# Substitutions in a minibinder against a Sel1 repeat protein

The target is a Sel1 repeat protein from Alphaproteobacteria.

Target sequence: MAYSDTPVEPANLLGAHSLPDDLYRAGLAYATGTGTEINLVEAHKWFNLAAVRGHEDARAQRQEMAEMLTSAEVKLALQSARDWMKLAN

Starting binder sequence: MSIKEKIKKGQNYSLSLASIAKIEYYFKNGGSKESKKSLAKLMKKKIEKAKAKGNKQLSTEEKKELVKENSDLSDEEVDEFFDLLEEEKKK

Predicted structure:
Amino acid sequence: MAYSDTPVEPANLLGAHSLPDDLYRAGLAYATGTGTEINLVEAHKWFNLAAVRGHEDARAQRQEMAEMLTSAEVKLALQSARDWMKLAN
Amino acid sequence: MSIKEKIKKGQNYSLSLASIAKIEYYFKNGGSKESKKSLAKLMKKKIEKAKAKGNKQLSTEEKKELVKENSDLSDEEVDEFFDLLEEEKKK
Repeated sequence: MAYSDTPVEPANLLGAHSLPDDLYRAGLAYATGTGTEINLVEAHKWFNLAAVRGHEDARAQRQEMAEMLTSAEVKLALQSARDWMKLAN
Repeated sequence: MSIKEKIKKGQNYSLSLASIAKIEYYFKNGGSKESKKSLAKLMKKKIEKAKAKGNKQLSTEEKKELVKENSDLSDEEVDEFFDLLEEEKKK
């Protein structure tokens, strides 16, 4: 019963084998509202993961998200990135 | 030294290369008019925060030029985005 009812999100198909650029583009999609509503917490998460995977521009994007988020929102994004890494492994 | 090079060296200007990449991504990937307005409001907020920090302010024409130099956006796309940004400033 849990499958097929979940809306498609920009990051829905990302996994342990995703390229850094795929993670980065998910961050851009959430930061710009492309294919989804703007969600800066999600954008921070995906830019963070892209940076961890070596994407050159992701750190600057993550910093811009952090400047526009509250400390609580940044903490949520950081925890979500950690949780994703645990599940995707 | 160009404005682009100064930004890469960490000088604080009101428009960043990261912001330009977001604008470019939006236009090249089929963003809606509604999302475009939301992005313009976000950029206005970022520019206002930069002013409050004392960051160096670029003129509208300088910002347009920086976007054109650092993206594949057409002149029309750049002008359209900055027209929306100006509408947000007049509220």

All structures and binding changes described here are computed predictions, unconfirmed by measurement.

## A18Y + L39S + L42I

The A18Y + L39S + L42I candidate's predicted grip is far looser than that of the starting design, which remains the incumbent. Binder A18, in helix 2, nestles against target A60, Q61 and E64, while binder L39 and L42, in helix 3, touch target T32 and L40 respectively. The candidate has no reliable pose. Tyrosine may overfill the alanine's space, although its effect is not isolated.

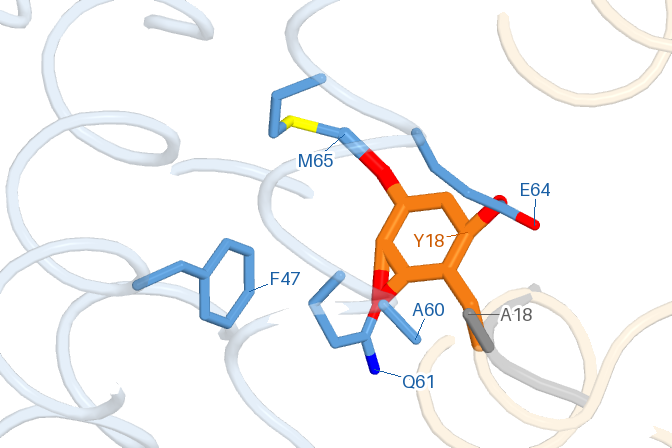
A18Y near target A60, Q61 and E64, with the old side chain gray, the new one orange and target residues blue. Throughout, dashed lines are the polar contacts of just the one model drawn; the text goes by what most predictions agree on, which may be fewer bonds.

## S19T + Y25F + S35D

S19T + Y25F + S35D is modelled as a worse binder than the incumbent. Beforehand, binder S19 hydrogen-bonds to target E64, binder Y25 lies against target L28, A29 and T34, and binder S35 bonds to the backbone of target G33. The candidate cannot be placed with confidence, so its contacts do not reveal which substitution is responsible.

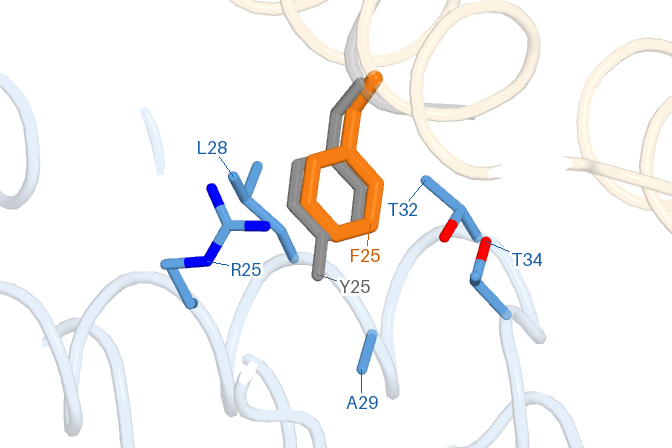
Y25F beside target R25, L28, A29 and T34.

## A18G + S38V + L39E

The binding prediction for A18G + S38V + L39E is a large loss. No dependable complex emerges. Glycine removes the binder A18 methyl group and may loosen helix 2, while glutamate puts a charge where binder L39 meets target T32. Either could contribute, as could valine at binder position 38, where serine only grazes target I38.

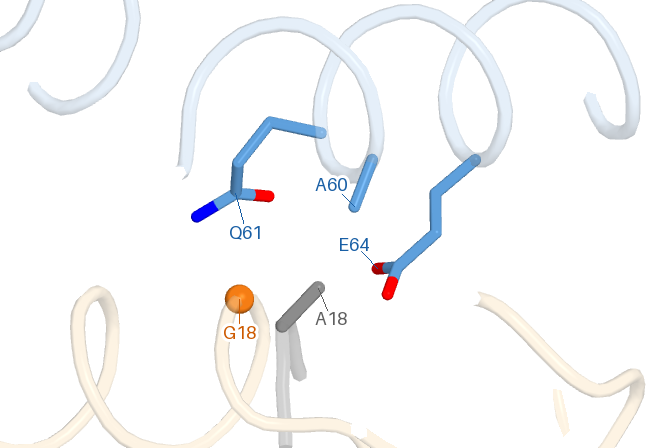
A18G facing target A60, Q61 and E64.

## K22R

K22R is predicted to tighten the grip, and this candidate becomes the incumbent. Binder K22, in helix 2, rests against target T32 and M65, hydrogen-bonds to Q61 and forms a salt bridge with E64. Arginine keeps all of these and adds packing against target Q61, suggesting that its broad guanidinium group fills the site better. Elsewhere, binder S35 gains packing with target G33, and binder K46 loses it with target M68.

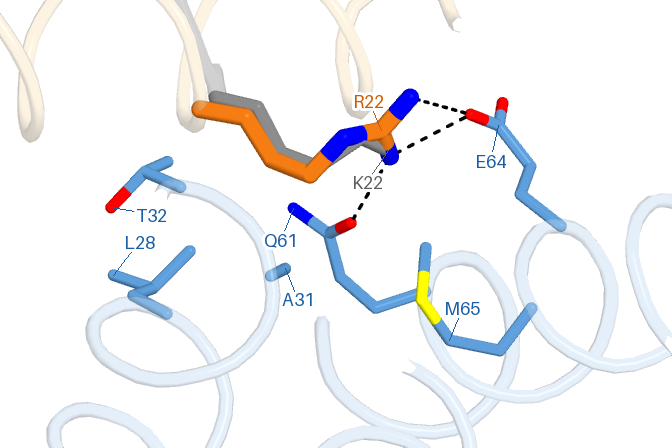
K22R among target T32, Q61, E64 and M65.

## I7L + Q11F + N12K

I7L + Q11F + N12K is expected to bind about as well as the incumbent and is not retained. These binder positions, in helix 1 and the following loop, make no persistent target contact before or after, which fits the outcome. The salt bridge from binder K46 to target E67 disappears without evident cost.

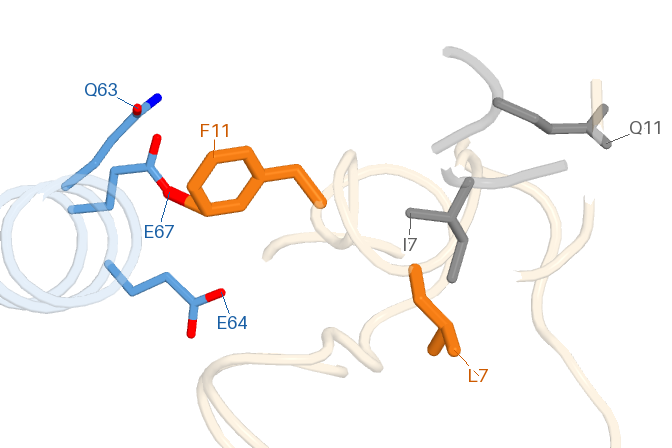
Q11F and I7L with target Q63, E64 and E67, the old binder overlaid on the new pose.

## R22I + S35Q + S38E

The computed result for R22I + S35Q + S38E is essentially no change, so the incumbent stays. Binder I22 touches target A31 and Q61 but lacks arginine's polar bonds. Binder Q35 still touches target G33 without bonding to it, and binder E38 only brushes target I38. Binder K46 regains target M68, while bonds to target E67 vanish. Nonpolar packing may compensate, but the contacts do not fully explain the tolerance.

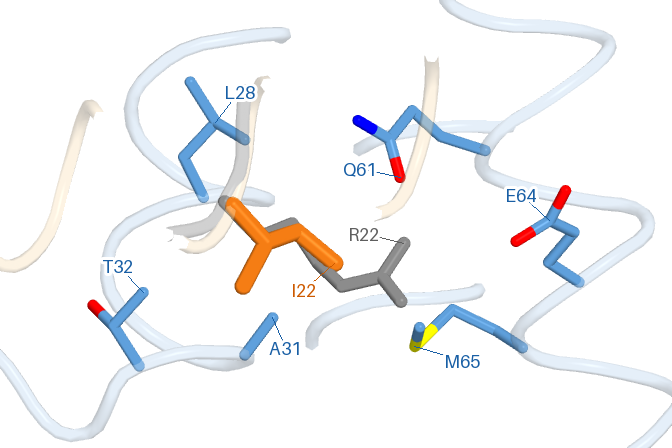
R22I near target A31, T32, Q61 and E64.

## S19K

With S19K, the modelled grip is far looser than before. Binder S19, in helix 2, offers a hydroxyl to target E64, whereas the lysine candidate finds no trustworthy pose. Although lysine complements glutamate in charge, its length probably does not suit such a close approach.

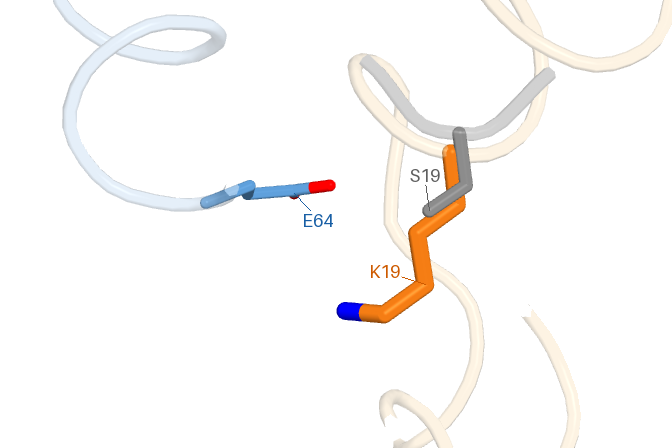
S19K and target E64, with the candidate overlaid on the earlier pose.

## A18Y + R22K + L39S

A18Y + R22K + L39S is predicted to be a far worse binder than the incumbent. Its placement is uncertain. Lysine at binder position 22 supports a pose in the starting design, so suspicion falls on A18Y and L39S, shared with the first candidate. Crowding near target Q61 and lost packing at target T32 are both plausible.

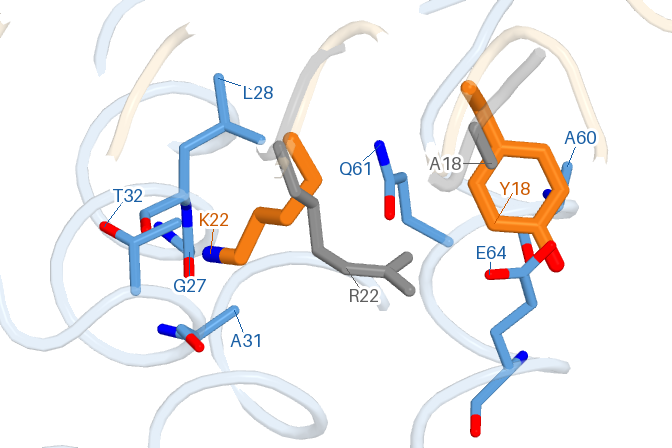
R22K and A18Y near target T32, A60, Q61 and E64, overlaid on the earlier pose.

## S16F + S32A + K49I

For S16F + S32A + K49I, the prediction is a large loss of binding. No reliable pose results. Phenylalanine removes the hydroxyl linking binder loop residue S16 to target E64, and isoleucine removes the amine linking binder K49 to the backbone of target E67. Binder S32 has no lasting contact, making its replacement the least likely cause.

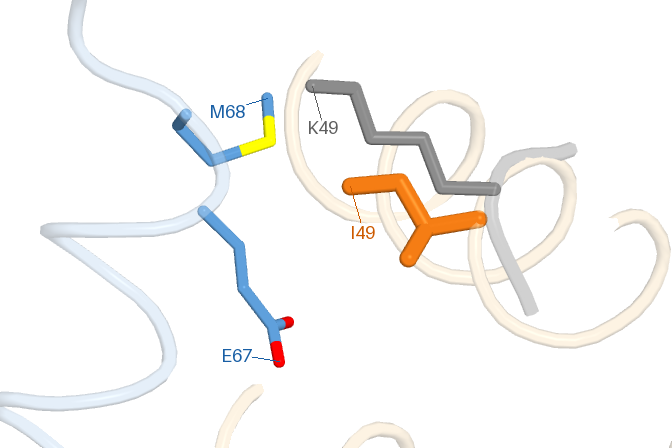
K49I beside target E67 and M68, overlaid on the earlier pose.

## K49E + K53R

The expected grip of K49E + K53R is about the same as before, and neither substitution is kept. Both binder positions, in helix 3, give up their bonds to target E67 and now scarcely reach it. Binder K46 also loses its salt bridge with target E64. These polar contacts therefore appear to contribute little.

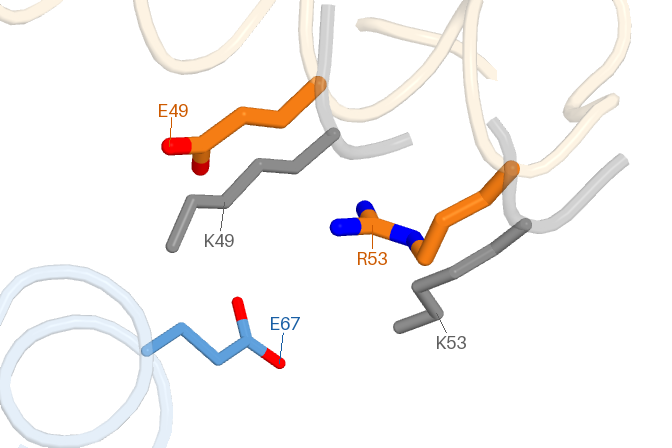
K49E and K53R beside target E67.

## S19E + R22A + Y25R

S19E + R22A + Y25R is computed to bind far worse than the incumbent. Without a credible pose, the causes can only be inferred. Binder E19 would bring a like charge toward target E64, binder A22 cannot form the salt bridge, and binder R25 would put a charge against target L28 and A29, close to the target's own R25.

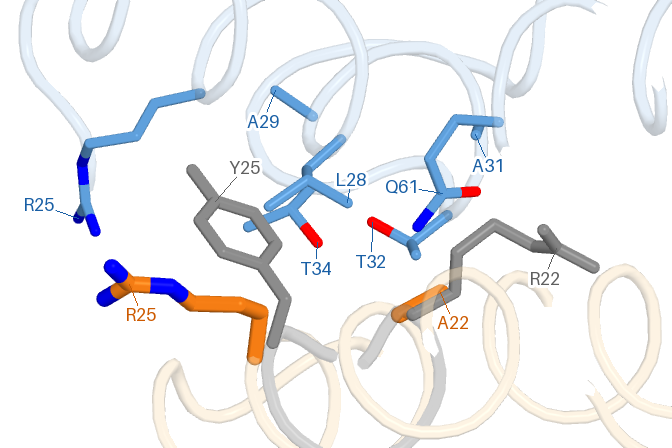
Y25R and R22A near target R25, L28, T32 and Q61, overlaid on the earlier pose.

## A18S + A21I + R22Y

The binding prediction for A18S + A21I + R22Y is a loss. Binder S18 bonds to target E64, binder I21 reaches target L28, and binder Y22 spreads across target L28, A31, T32, Q61 and M65. However, target E64 loses the arginine salt bridge and its hydrogen bonds from binder S16 and S19. The broader packing apparently fails to offset this rearrangement.

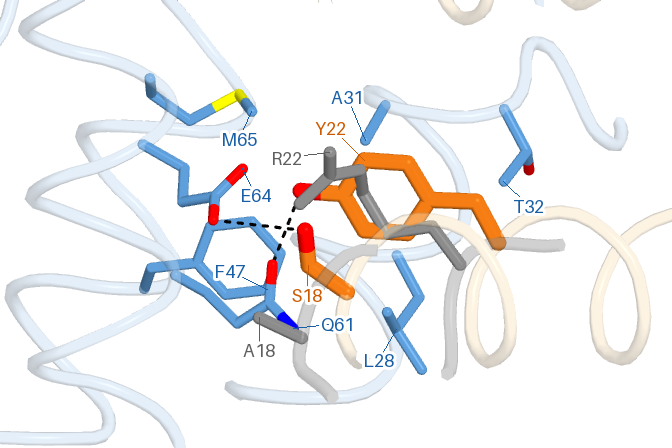
R22Y and A18S among target L28, T32, Q61, E64 and M65.

## Y26A + S35N + K41I

Y26A + S35N + K41I has a tighter predicted grip and becomes the incumbent. Binder A26 still touches target T32, so the tyrosine ring seems unnecessary. Binder N35 contacts target G33 without serine's hydrogen bond, and binder position 41 stays clear of steady contact. Binder S19 loses its bond to target E64, and binder L42 leaves target I38 and L40. These contacts do not explain the gain.

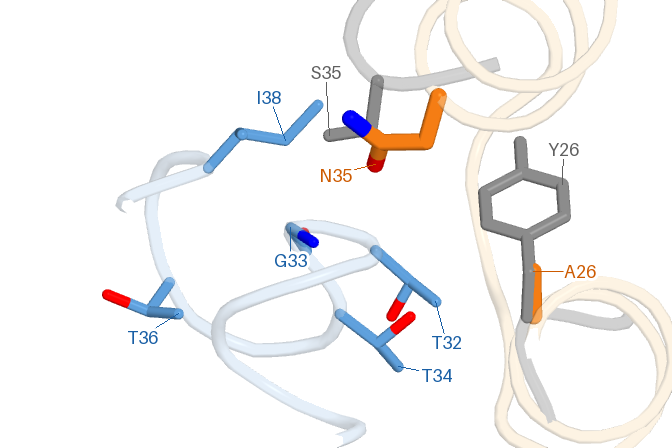
S35N and Y26A near target T32, G33 and T34.

## A21D + S38F

A21D + S38F is modelled as a better binder than the incumbent and replaces it. Both original residues make only glancing contact. Binder D21 now hydrogen-bonds to target Y24, despite the nearby negative charge of target D57, and binder F38 covers the nonpolar target residues I38 and L40. Either addition could account for the improvement.

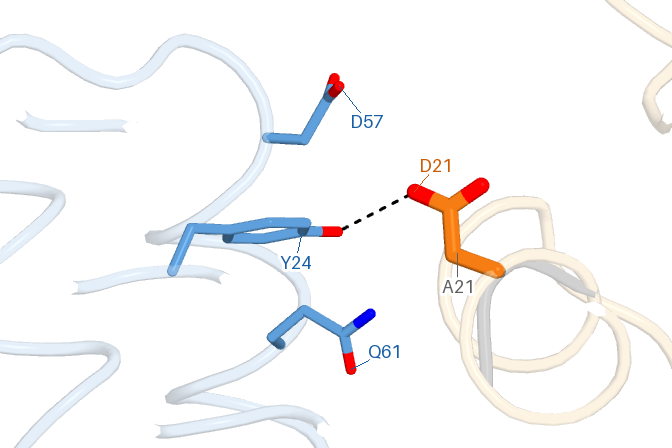
A21D with target Y24, D57 and Q61.

## A18S + R22P + F38L

The computed outcome for A18S + R22P + F38L is a large loss. No convincing complex forms. Proline removes the bonds from binder R22 to target Q61 and E64 and probably distorts helix 2. It is the leading suspect, although altered packing at binder positions 18 and 38 may contribute.

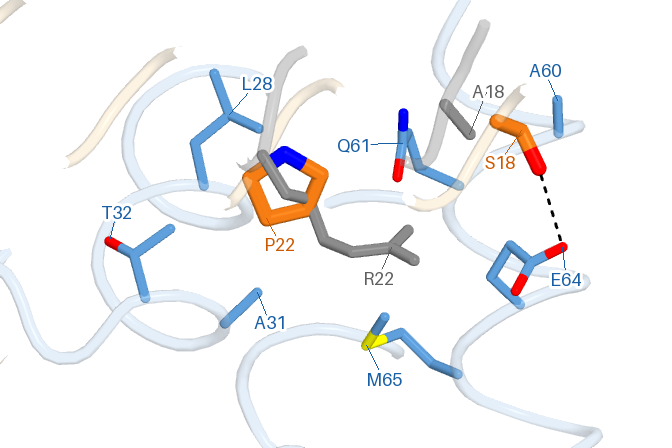
R22P and A18S near target A60, Q61, E64 and M65.

## S19T + S32T + A50S

S19T + S32T + A50S is expected to grip more tightly and becomes the incumbent. Binder T19 restores the hydrogen bond to target E64, perhaps because branching steadies its hydroxyl. Binder positions 32 and 50 make no persistent contact. Elsewhere, binder N29 bonds to target R25, and binder N35 trades packing against target T32 for a bond to its backbone. No single substitution can be credited.

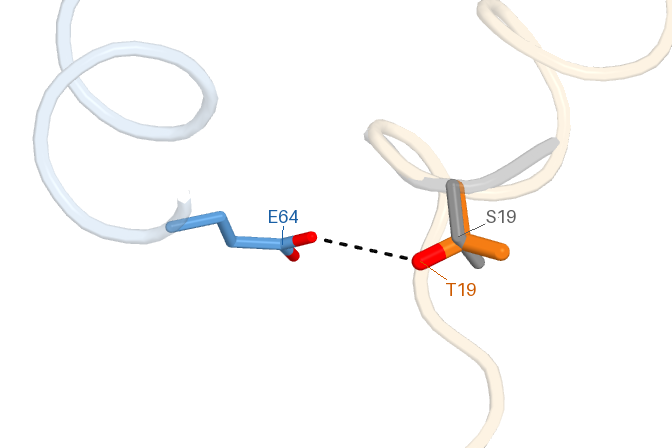
S19T beside target E64.

## R22L + L39H

R22L + L39H is predicted to bind far worse than the incumbent. Binder L22 merely rests against target Q61, losing arginine's polar bonds and its contact with target M65. Binder H39 still touches target T32 and bonds to the backbone of A31, but binder N29 releases target R25. Since an earlier candidate tolerates isoleucine at binder position 22, losing arginine may not be the whole explanation.

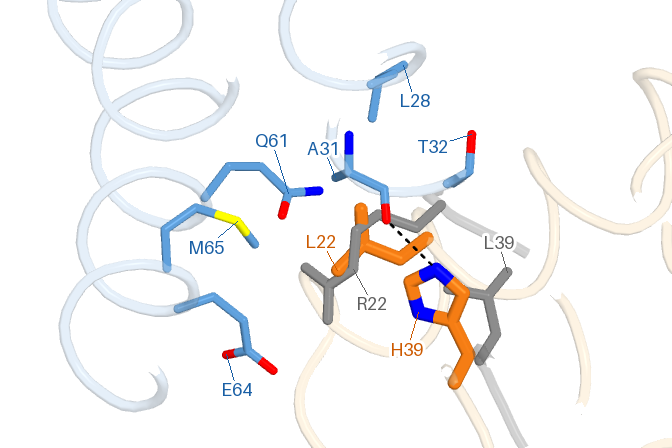
R22L and L39H among target A31, T32, Q61 and E64.

## Y25F

The binding prediction for Y25F is essentially no change, and the incumbent stays. Binder F25 keeps tyrosine's contacts with target R25, L28, A29 and T34 and adds target V8. This suggests that the ring does the work and the hydroxyl is dispensable.

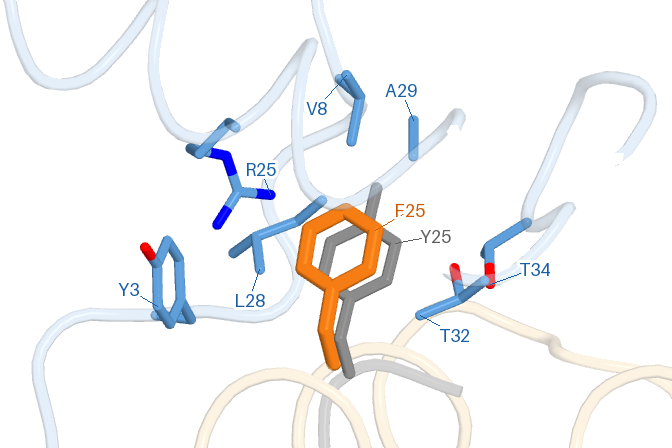
Y25F with target V8, R25, L28, A29 and T34.

## The final design and what the predictions favor

The best design carries S19T + A21D + K22R + Y26A + S32T + S35N + S38F + K41I + A50S. It is predicted to bind far better than the starting design, with a confidently modelled interface.

Final binder sequence: MSIKEKIKKGQNYSLSLATIDRIEYAFKNGGTKENKKFLAILMKKKIEKSKAKGNKQLSTEEKKELVKENSDLSDEEVDEFFDLLEEEKKK

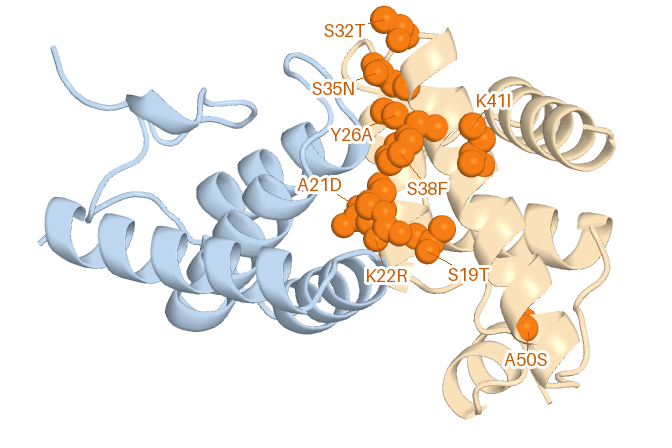
The final complex, with the target pale blue, the binder pale orange and side chains that differ from the start as orange spheres.

The predictions favor a binder that surrounds target E64 with hydrogen-bond donors: short hydroxyl side chains at binder positions 16 and 19, and arginine at 22, which also engages target Q61 and M65. Arginine over lysine is the only individually isolated gain. Alanine suits binder position 18, close against target A60 and Q61, and an aromatic ring at binder position 25 covers target L28 and A29.

In binder helix 3, the favored design places N35 by the backbone of target T32 and G33, F38 on target I38 and L40, and L39 on target T32. Binder D21 and N29 add hydrogen bonds to target Y24 and R25. Support for these choices comes from combined substitutions or contacts alone, and bonds to target E67 appear optional.

The predictions disfavor lysine at binder position 19 most directly. Combined substitutions also argue against glutamate there, phenylalanine at 16, proline at 22, arginine at 25, and replacing binder A18 or L39.